User: The target is 30S ribosomal protein S8 from Pucciniales: MSRRIIRPSLPYDLCAHLQNSARSRFRTVPVPSSALNLSLLSILLDQGFISSLTRGTTKAPDPVGFLASPISQRRLWIEHKFRDEQPVLRAAKLVSKPSLRVYKDRELLTRFISQQLTLGEICVVRSIDGQFLWEAREALKHLDNQQSIEVICRVSS

The starting nanobody, numbered sequentially along its chain, is: EVQLVESGGGLVKPGGSLRLSCAASGFSVSTRAVAWFRQAPGKEREFVSAIDVVGSTKYADSVKGRFTISRDNAKNSLYLQMNSLRAEDTAVYYCARNSFGFNLSSLSSYHYWGQGTLVTVSS

In silico complex, binder last:
């Protein structure tokens, strides 16, 4: 009898790296190229927390070099966005943790957004099957009342 | 609010070319994966091509080498250049925006759709 696949990983390293590199005021930083990292960074780009997202190598943004590189050496390069000399992304904190995954249905997510997120803060959520990331407000447009979603992280300025 | 409006469909002879356009509003085509799908009469909607946030492209095997997806960030538009058209390319073509699904060729990764533009390839 086959078993279901283990639950999808959490972006622990990415969140820590984004927060640490922003606090250290690095402008351009690499992360490993993965589907999870690409999707999460795409949400951050769409929401205005970072200013660019580019394929590259371990050494630099380089879309051509990306294609020529072994998979393990492929990187996504981001540029932090600054406003008034302060990073726009100041915190990226997991909500789901390996010790306790956090799931909310549509009603609970609605209350979480209204009652717990600060002004300008977003929350990234993931479908139960692990195939989709959303910004939480967008996810509400697609959730049925009975569906639950995993709450991954909060990102704030 | 998110809107996608396709244009450029029409009647074309086999071997001909056609360029489809998709005007996007309510989001930037540079910050989301976007795609073309098509649906022939009596068939399921099928993947044609996608371009992701970092410019990586994907094509269905049936159109690879003949179709080229591109986008123009200044006009906030997505394009599909279709060359060497065949009768089996006859379909309604839809523009779609990815909802950050990981499989760019999966229909379930797209929640925002245009109304479609008809392409007919016929003698």
């Amino acid at each position: 009898m086959s078993r279901r696949i283990i639950r999808p990983s959490l972006p622990y390293d990415l969140c820590a790296h984004l927060q640490n590199s922003a606090r250290s005021r690095f402008r351009t930083v690499p992360v490993p190229s993965s589907a999870l990292n690409l999707s999460l960074l795409s949400i951050l780009l769409d929401q205005g927390f970072i200013s660019s997202l580019t394929r590259g190598t371990t050494k630099a943004p380089d879309p051509v070099g990306f294609l020529a590189s072994p998979i393990s050496q492929r990187r996504l390069w981001i540029e932090h966005k600054f406003r008034d000399e302060q990073p726009v992304l100041r915190a990226a904190k997991l909500v789901s943790k390996p010790s306790l995954r956090v799931y909310k249905d549509r009603e609970l997510l609605t209350r979480f957004i209204s009652q717990q997120l600060t002004l300008g803060e977003i929350c990234v959520v993931r479908s139960i099957d692990g195939q989709f990331l959303w910004e939480a407000r967008e996810a509400l447009k697609h959730l049925d009342n009975q569906q639950s979603i995993e709450v991954i992280c909060r990102v704030s300025s | 609010e998110v809107q996608l409006v396709e244009s450029g469909g029409g009647l074309v002879k086999p071997g001909g070319s056609l360029r489809l356009s998709c005007a996007a509003s309510g989001f930037s085509v540079s910050t989301r994966a976007v795609a073309w799908f098509r649906q022939a009469p009596g068939k399921e909607r099928e993947f044609v091509s996608a371009i992701d946030v970092v410019g990586s492209t994907k094509y269905a095997d049936s159109v690879k080498g003949r179709f080229t997806i591109s986008r123009d960030n200044a006009k906030n538009s997505l394009y599909l250049q279709m060359n060497s058209l065949r009768a089996e390319d006859t379909a309604v073509y839809y523009c779609a925006r990815n909802s950050f699904g990981f499989n760019l060729s999966s229909l379930s990764s797209y929640h925002y759709w245009g109304q479609g533009t008809l392409v007919t390839v016929s003698s």

Every structure and effect here comes from a computed prediction of the interface, not from measurement.

Quick sanity check on the binder's Val54→Tyr: gain, loss, or wash?

Expert: A large predicted loss. Val54, in CDR2, nestles against the target's helical Leu38 and strand residues Leu53, Thr54 and Arg55. With tyrosine there is no reliable placement for the binder, probably because the ring is too big for this space. Val54 stays.

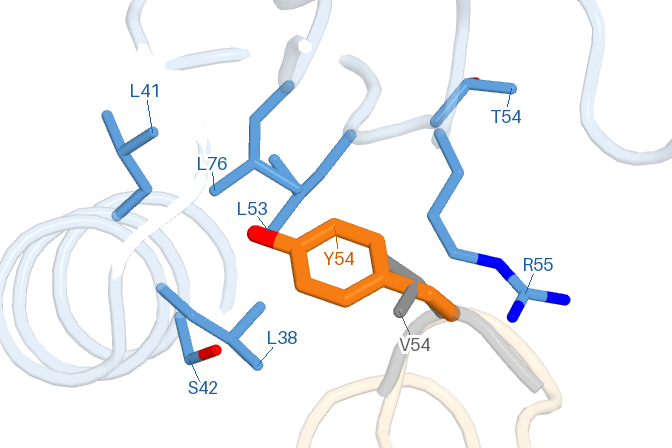
Val54→Tyr overlaid on the parent's pose near target Leu38, Leu53, Thr54 and Arg55, with the old side chain gray, the new one orange and target residues blue. Each close-up shows one of several predicted models, with close polar atoms joined by dashes; some don't hold up in repeat predictions, and the text doesn't count them.

User: What's the verdict on Ser28→Thr + Thr31→His?

Expert: Favourable: predicted binding improves. Both sit in CDR1, where position 28 makes no lasting target contact either way. His31 lies against target Leu45 and Asp46 as threonine does, but lacks its hydrogen bond to Asp46. This mutant alone cannot tell us which change helps. Both enter the parent sequence.

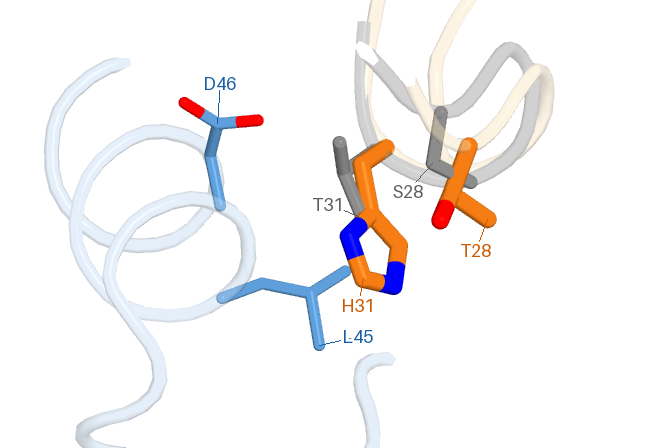
Ser28→Thr + Thr31→His, with target Leu45 and Asp46.

User: Up, down, or flat: binding after Val53→Trp?

Expert: Far down, in the prediction. Val53 in CDR2 rests on Ser42 in a target helix. The mutant has no dependable docked arrangement, which suggests that the bulky indole cannot fit against the helix.

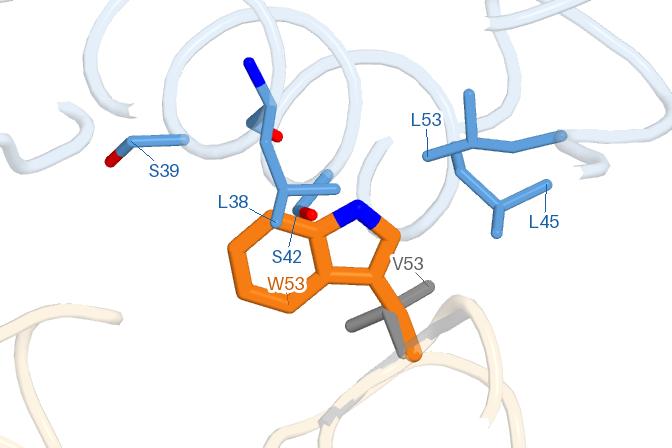
Val53→Trp overlaid on the parent's pose, with target Leu38, Ser42 and Leu45.

User: Gain, loss, or wash for going back with His31→Thr?

Expert: A predicted loss. Threonine recovers the hydrogen bond to target Asp46 and still packs against Leu45 and Asp46. Since Thr28 remains, this isolates a benefit from His31, whose ring may cover that patch better.

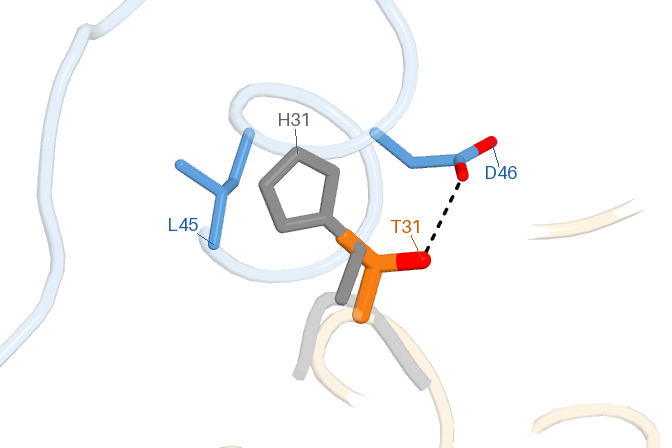
His31→Thr beside target Leu45 and Asp46.

User: What's the verdict on His31→Thr + Gly55→Ser?

Expert: Unfavourable, with weaker predicted binding. Thr31 again hydrogen-bonds to target Asp46, while CDR2 position 55 only grazes target Arg55 as either residue. Losing histidine could be enough to explain the result.

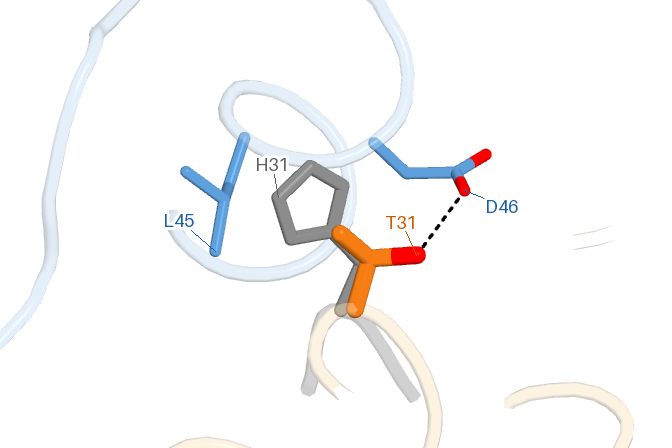
The His31→Thr change of this pair, with target Leu45 and Asp46.

User: Up, down, or flat after Ser108→Gly?

Expert: Flat: modelled binding is about the same. This CDR3 position just brushes target Phe132 before and after, so the serine hydroxyl seems to add little. The parent sequence keeps Ser108.

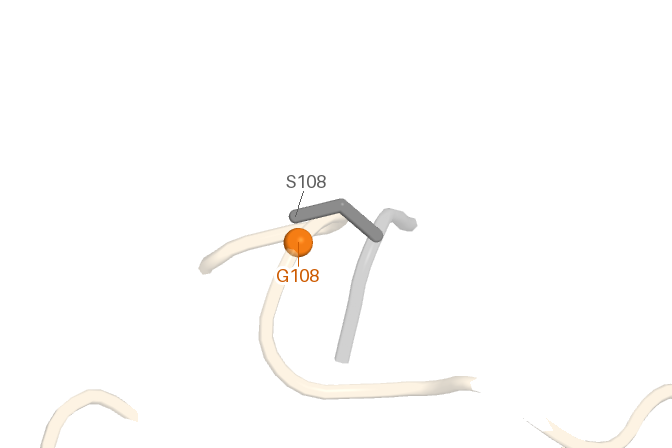
Ser108→Gly, with no target residue close enough to draw.

User: Quick check on Arg32→Pro: gain, loss, or wash?

Expert: A large computed loss. Arg32 in CDR1 forms a salt bridge with target Asp46, and the mutant cannot be placed with confidence. Proline offers the carboxylate no hydrogen bond and may also distort the loop.

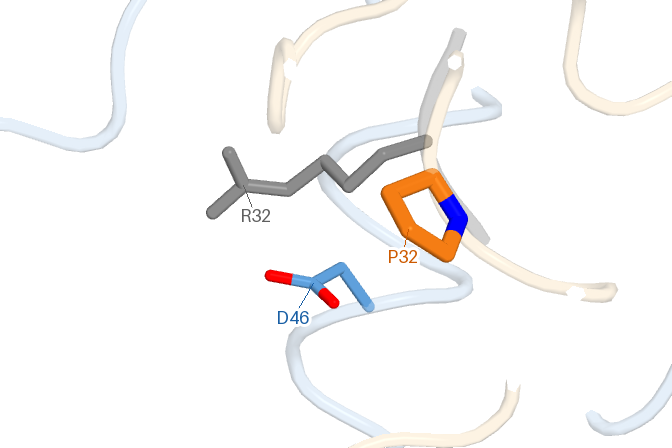
Arg32→Pro beside target Asp46.

User: What's the verdict on Arg32→Tyr?

Expert: Favourable: binding is predicted to improve. Tyrosine replaces the salt bridge to target Asp46 with a hydrogen bond and packing, so a polar partner that also lies against Asp46 may matter more than charge.

Elsewhere, binder His31 gains a hydrogen bond to Asp46, and binder Phe100 and Tyr112 gain packing on target Ser39 and Glu138, respectively. Binder Ser99 loses a backbone hydrogen bond to target Trp134. Tyr32 joins the parent sequence.

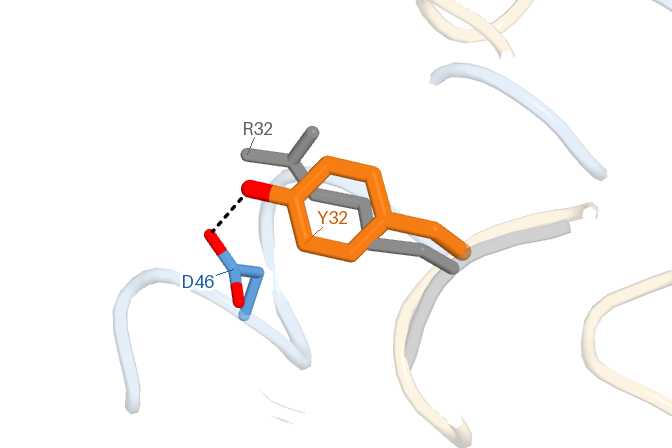
Arg32→Tyr beside target Asp46.

User: With Tyr32 in place, is binding up, down, or flat after His31→Thr?

Expert: Down, as modelled. Both residues now pack against target Leu45 and Asp46 and hydrogen-bond to Asp46, so the contacts don't explain the preference. His31 stays.

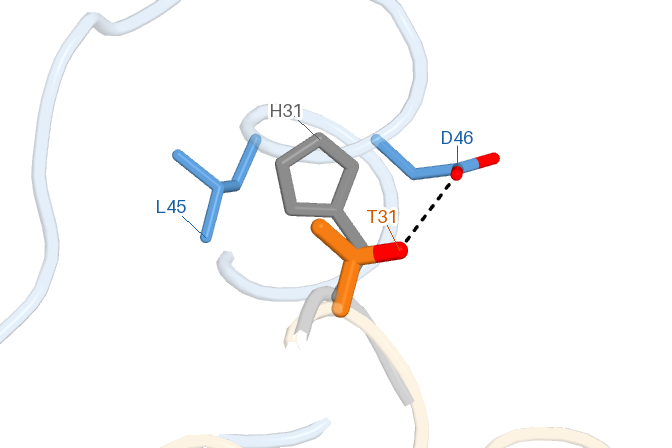
His31→Thr in the Tyr32 background, with target Leu45 and Asp46.

User: Val54→Gln + Ser108→Leu: gain, loss, or wash?

Expert: A large predicted loss. In the parent sequence, Val54 has its packing plus a backbone hydrogen bond to target Arg55, while Ser108 hardly reaches target Phe132. No convincing complex emerges for the mutant. Longer, polar glutamine may suit the leucine-lined site poorly, but its effect cannot be separated from that of Leu108.

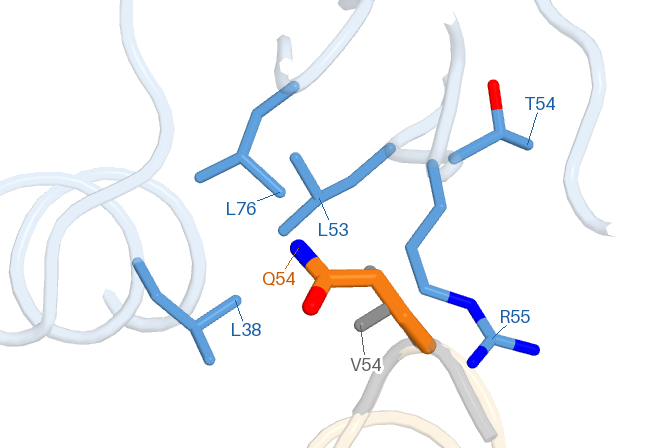
Val54→Gln overlaid on the parent's pose, with target Leu38, Leu53, Thr54 and Arg55.

User: What's the verdict on Tyr112→Phe?

Expert: Unfavourable, with weaker binding expected. Tyr112 in CDR3 packs against and hydrogen-bonds to the target's helical Glu138 and His142. Phenylalanine retains only the His142 packing, and binder Phe100 stops packing against target Ser39. The hydroxyl seems to be what suits tyrosine to this polar patch.

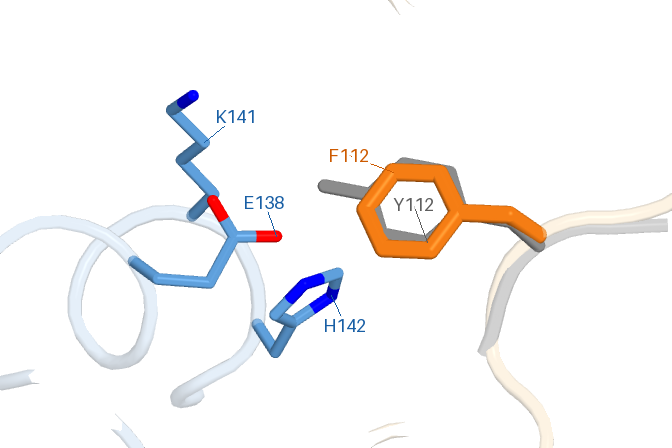
Tyr112→Phe, with target Glu138, Lys141 and His142.

User: Up, down, or flat: binding after Val53→Ile?

Expert: Sharply down, by prediction. Isoleucine keeps valine's contact with target Ser42 and also reaches Leu38 and Leu53, but binder Phe100 loses its packing on target Ser39. Together with the tryptophan result, this suggests a site so tight that even one extra carbon disturbs the fit. Touching more residues need not help.

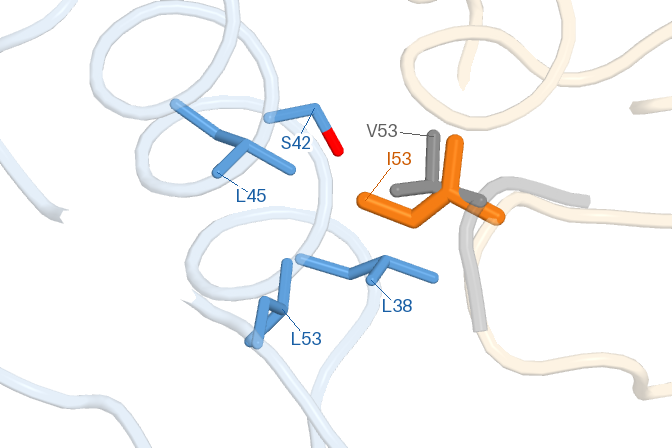
Val53→Ile among target Leu38, Ser42, Leu45 and Leu53.

User: Quick check on Asp52→Leu + Gly55→Asp: gain, loss, or wash?

Expert: A large modelled loss. CDR2 position 52 only skims target Leu38 either way, and Asp55 gives up glycine's faint contact with target Arg55. Binder Val54 and Phe100 also lose packing on target Thr54 and Ser39, respectively. The pair may alter the shape of CDR2, though neither change can be blamed alone.

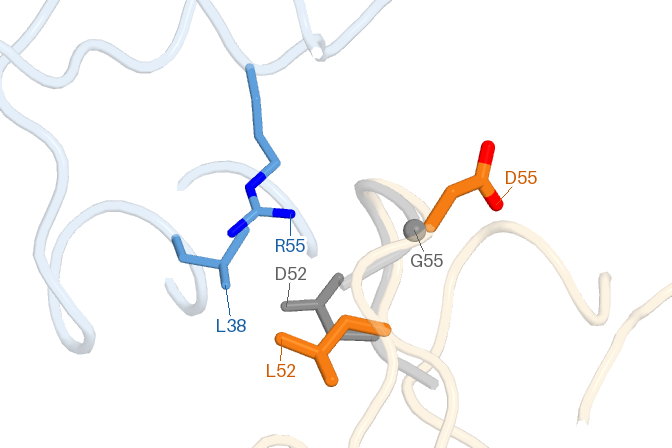
Asp52→Leu + Gly55→Asp, with target Leu38 and Arg55.

User: What's the verdict on His31→Thr + Val54→Leu?

Expert: Unfavourable, with far weaker predicted binding. Position 31 loses its packing and hydrogen bond, scarcely meeting target Asp46. Leu54 still contacts target Leu38, Leu53 and Arg55, but loses Thr54 and the backbone hydrogen bond to Arg55. Binder Asp52 gains a salt bridge to target Arg55, while binder Phe100 loses packing on target Ser39 and Leu133.

His31→Thr alone costs less, so the larger leucine probably adds to the damage by shifting the binder.

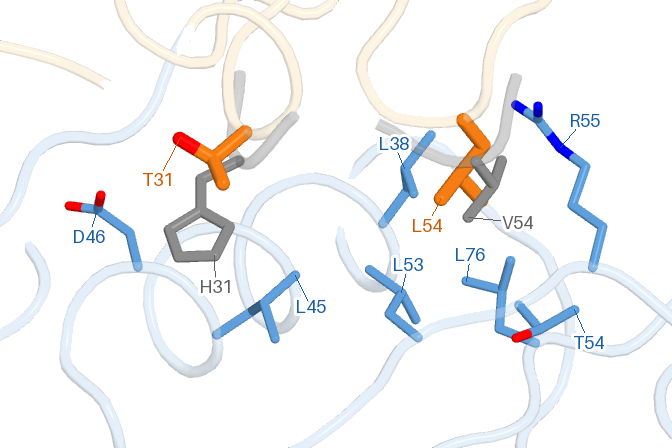
His31→Thr + Val54→Leu, with target Leu38, Leu45, Asp46 and Leu53 to Arg55.

User: Up, down, or flat after Asp52→Ile + Phe102→Leu?

Expert: Far down, as computed. Asp52 has only a glancing contact with target Leu38. Phe102 in CDR3, however, spans the target's helical Ala35, Leu36 and Ser39 and its Gly130 to Leu133 stretch, with a backbone-to-backbone hydrogen bond to Gln131. The mutant has no trustworthy pose. Removing that broad ring is a plausible cause, but Ile52 may contribute.

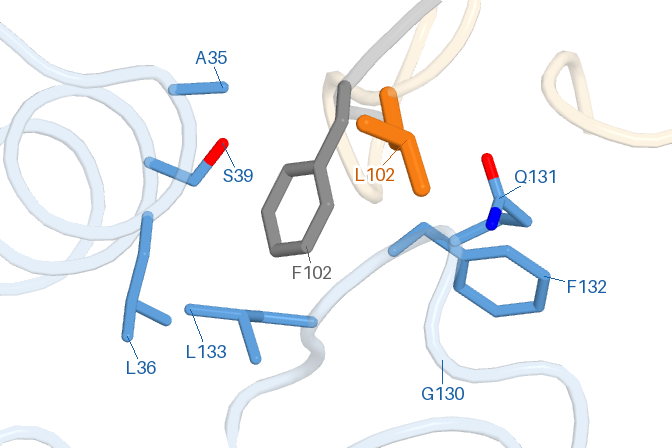
Phe102→Leu overlaid on the parent's pose, with target Ala35, Leu36, Ser39 and Gly130 to Leu133.

User: Ser109→Pro: gain, loss, or wash?

Expert: A predicted gain. Ser109 in CDR3 merely grazes target Gln131, whereas proline packs against Phe132 in the same target loop. Its nonpolar ring probably suits that aromatic side chain and may also steady CDR3. Pro109 joins the parent sequence.

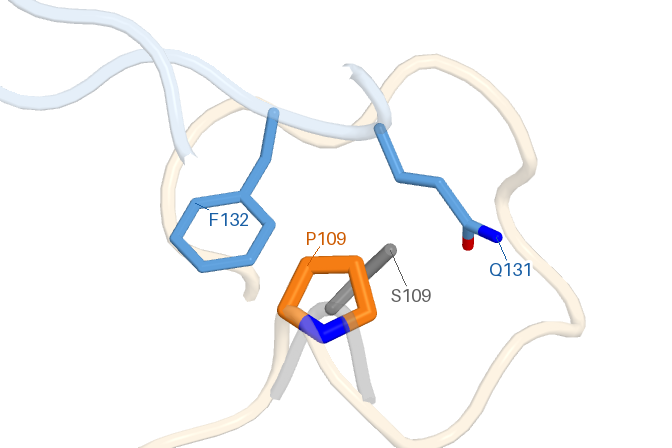
Ser109→Pro beside target Gln131 and Phe132.

User: Which design comes out best, and what does this target want from a binder?

Expert: The best carries Ser28→Thr + Thr31→His + Arg32→Tyr + Ser109→Pro. It has a confidently modelled interface and is predicted to bind far better than the start: EVQLVESGGGLVKPGGSLRLSCAASGFTVSHYAVAWFRQAPGKEREFVSAIDVVGSTKYADSVKGRFTISRDNAKNSLYLQMNSLRAEDTAVYYCARNSFGFNLSSLSPYHYWGQGTLVTVSS

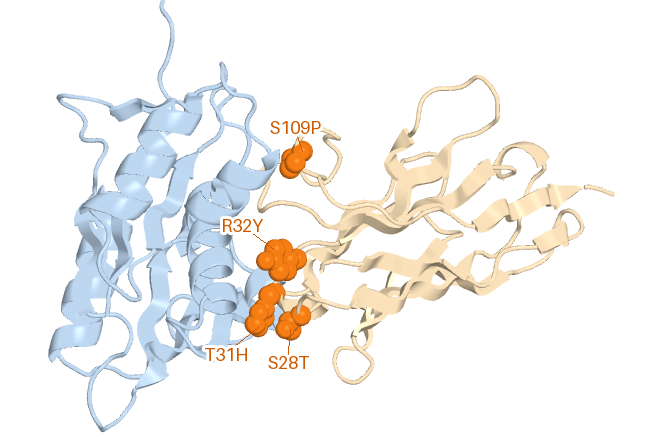
The final complex, with the target pale blue, the binder pale orange and side chains that differ from the start as orange spheres.

In CDR1, the predictions favour rings that can both pack and hydrogen-bond: His31 over target Leu45 and Asp46, and Tyr32 on Asp46. Thr28 comes along with no demonstrated benefit of its own. In CDR2, they favour compact valines, with Val53 on target Ser42 and Val54 between target Leu38 and the Leu53 to Arg55 strand.

In CDR3, Phe100 and Phe102 bridge the target's Ser39 helix and the segment around Leu133, adding backbone hydrogen bonds, though neither is changed alone. The predictions favour nonpolar Pro109 against target Phe132 and hydroxyl-bearing Tyr112 at target Glu138 and His142. Untested contacts include binder Ser56 with target Arg55, binder Arg97 with target Glu138, and binder Ser99 and His111 with target Trp134.

The predictions argue against larger side chains at binder positions 53 and 54, threonine at 31, proline at 32 and phenylalanine at 112. They also suggest caution in replacing binder Asp52, Gly55 or Phe102, although that evidence comes only from paired changes.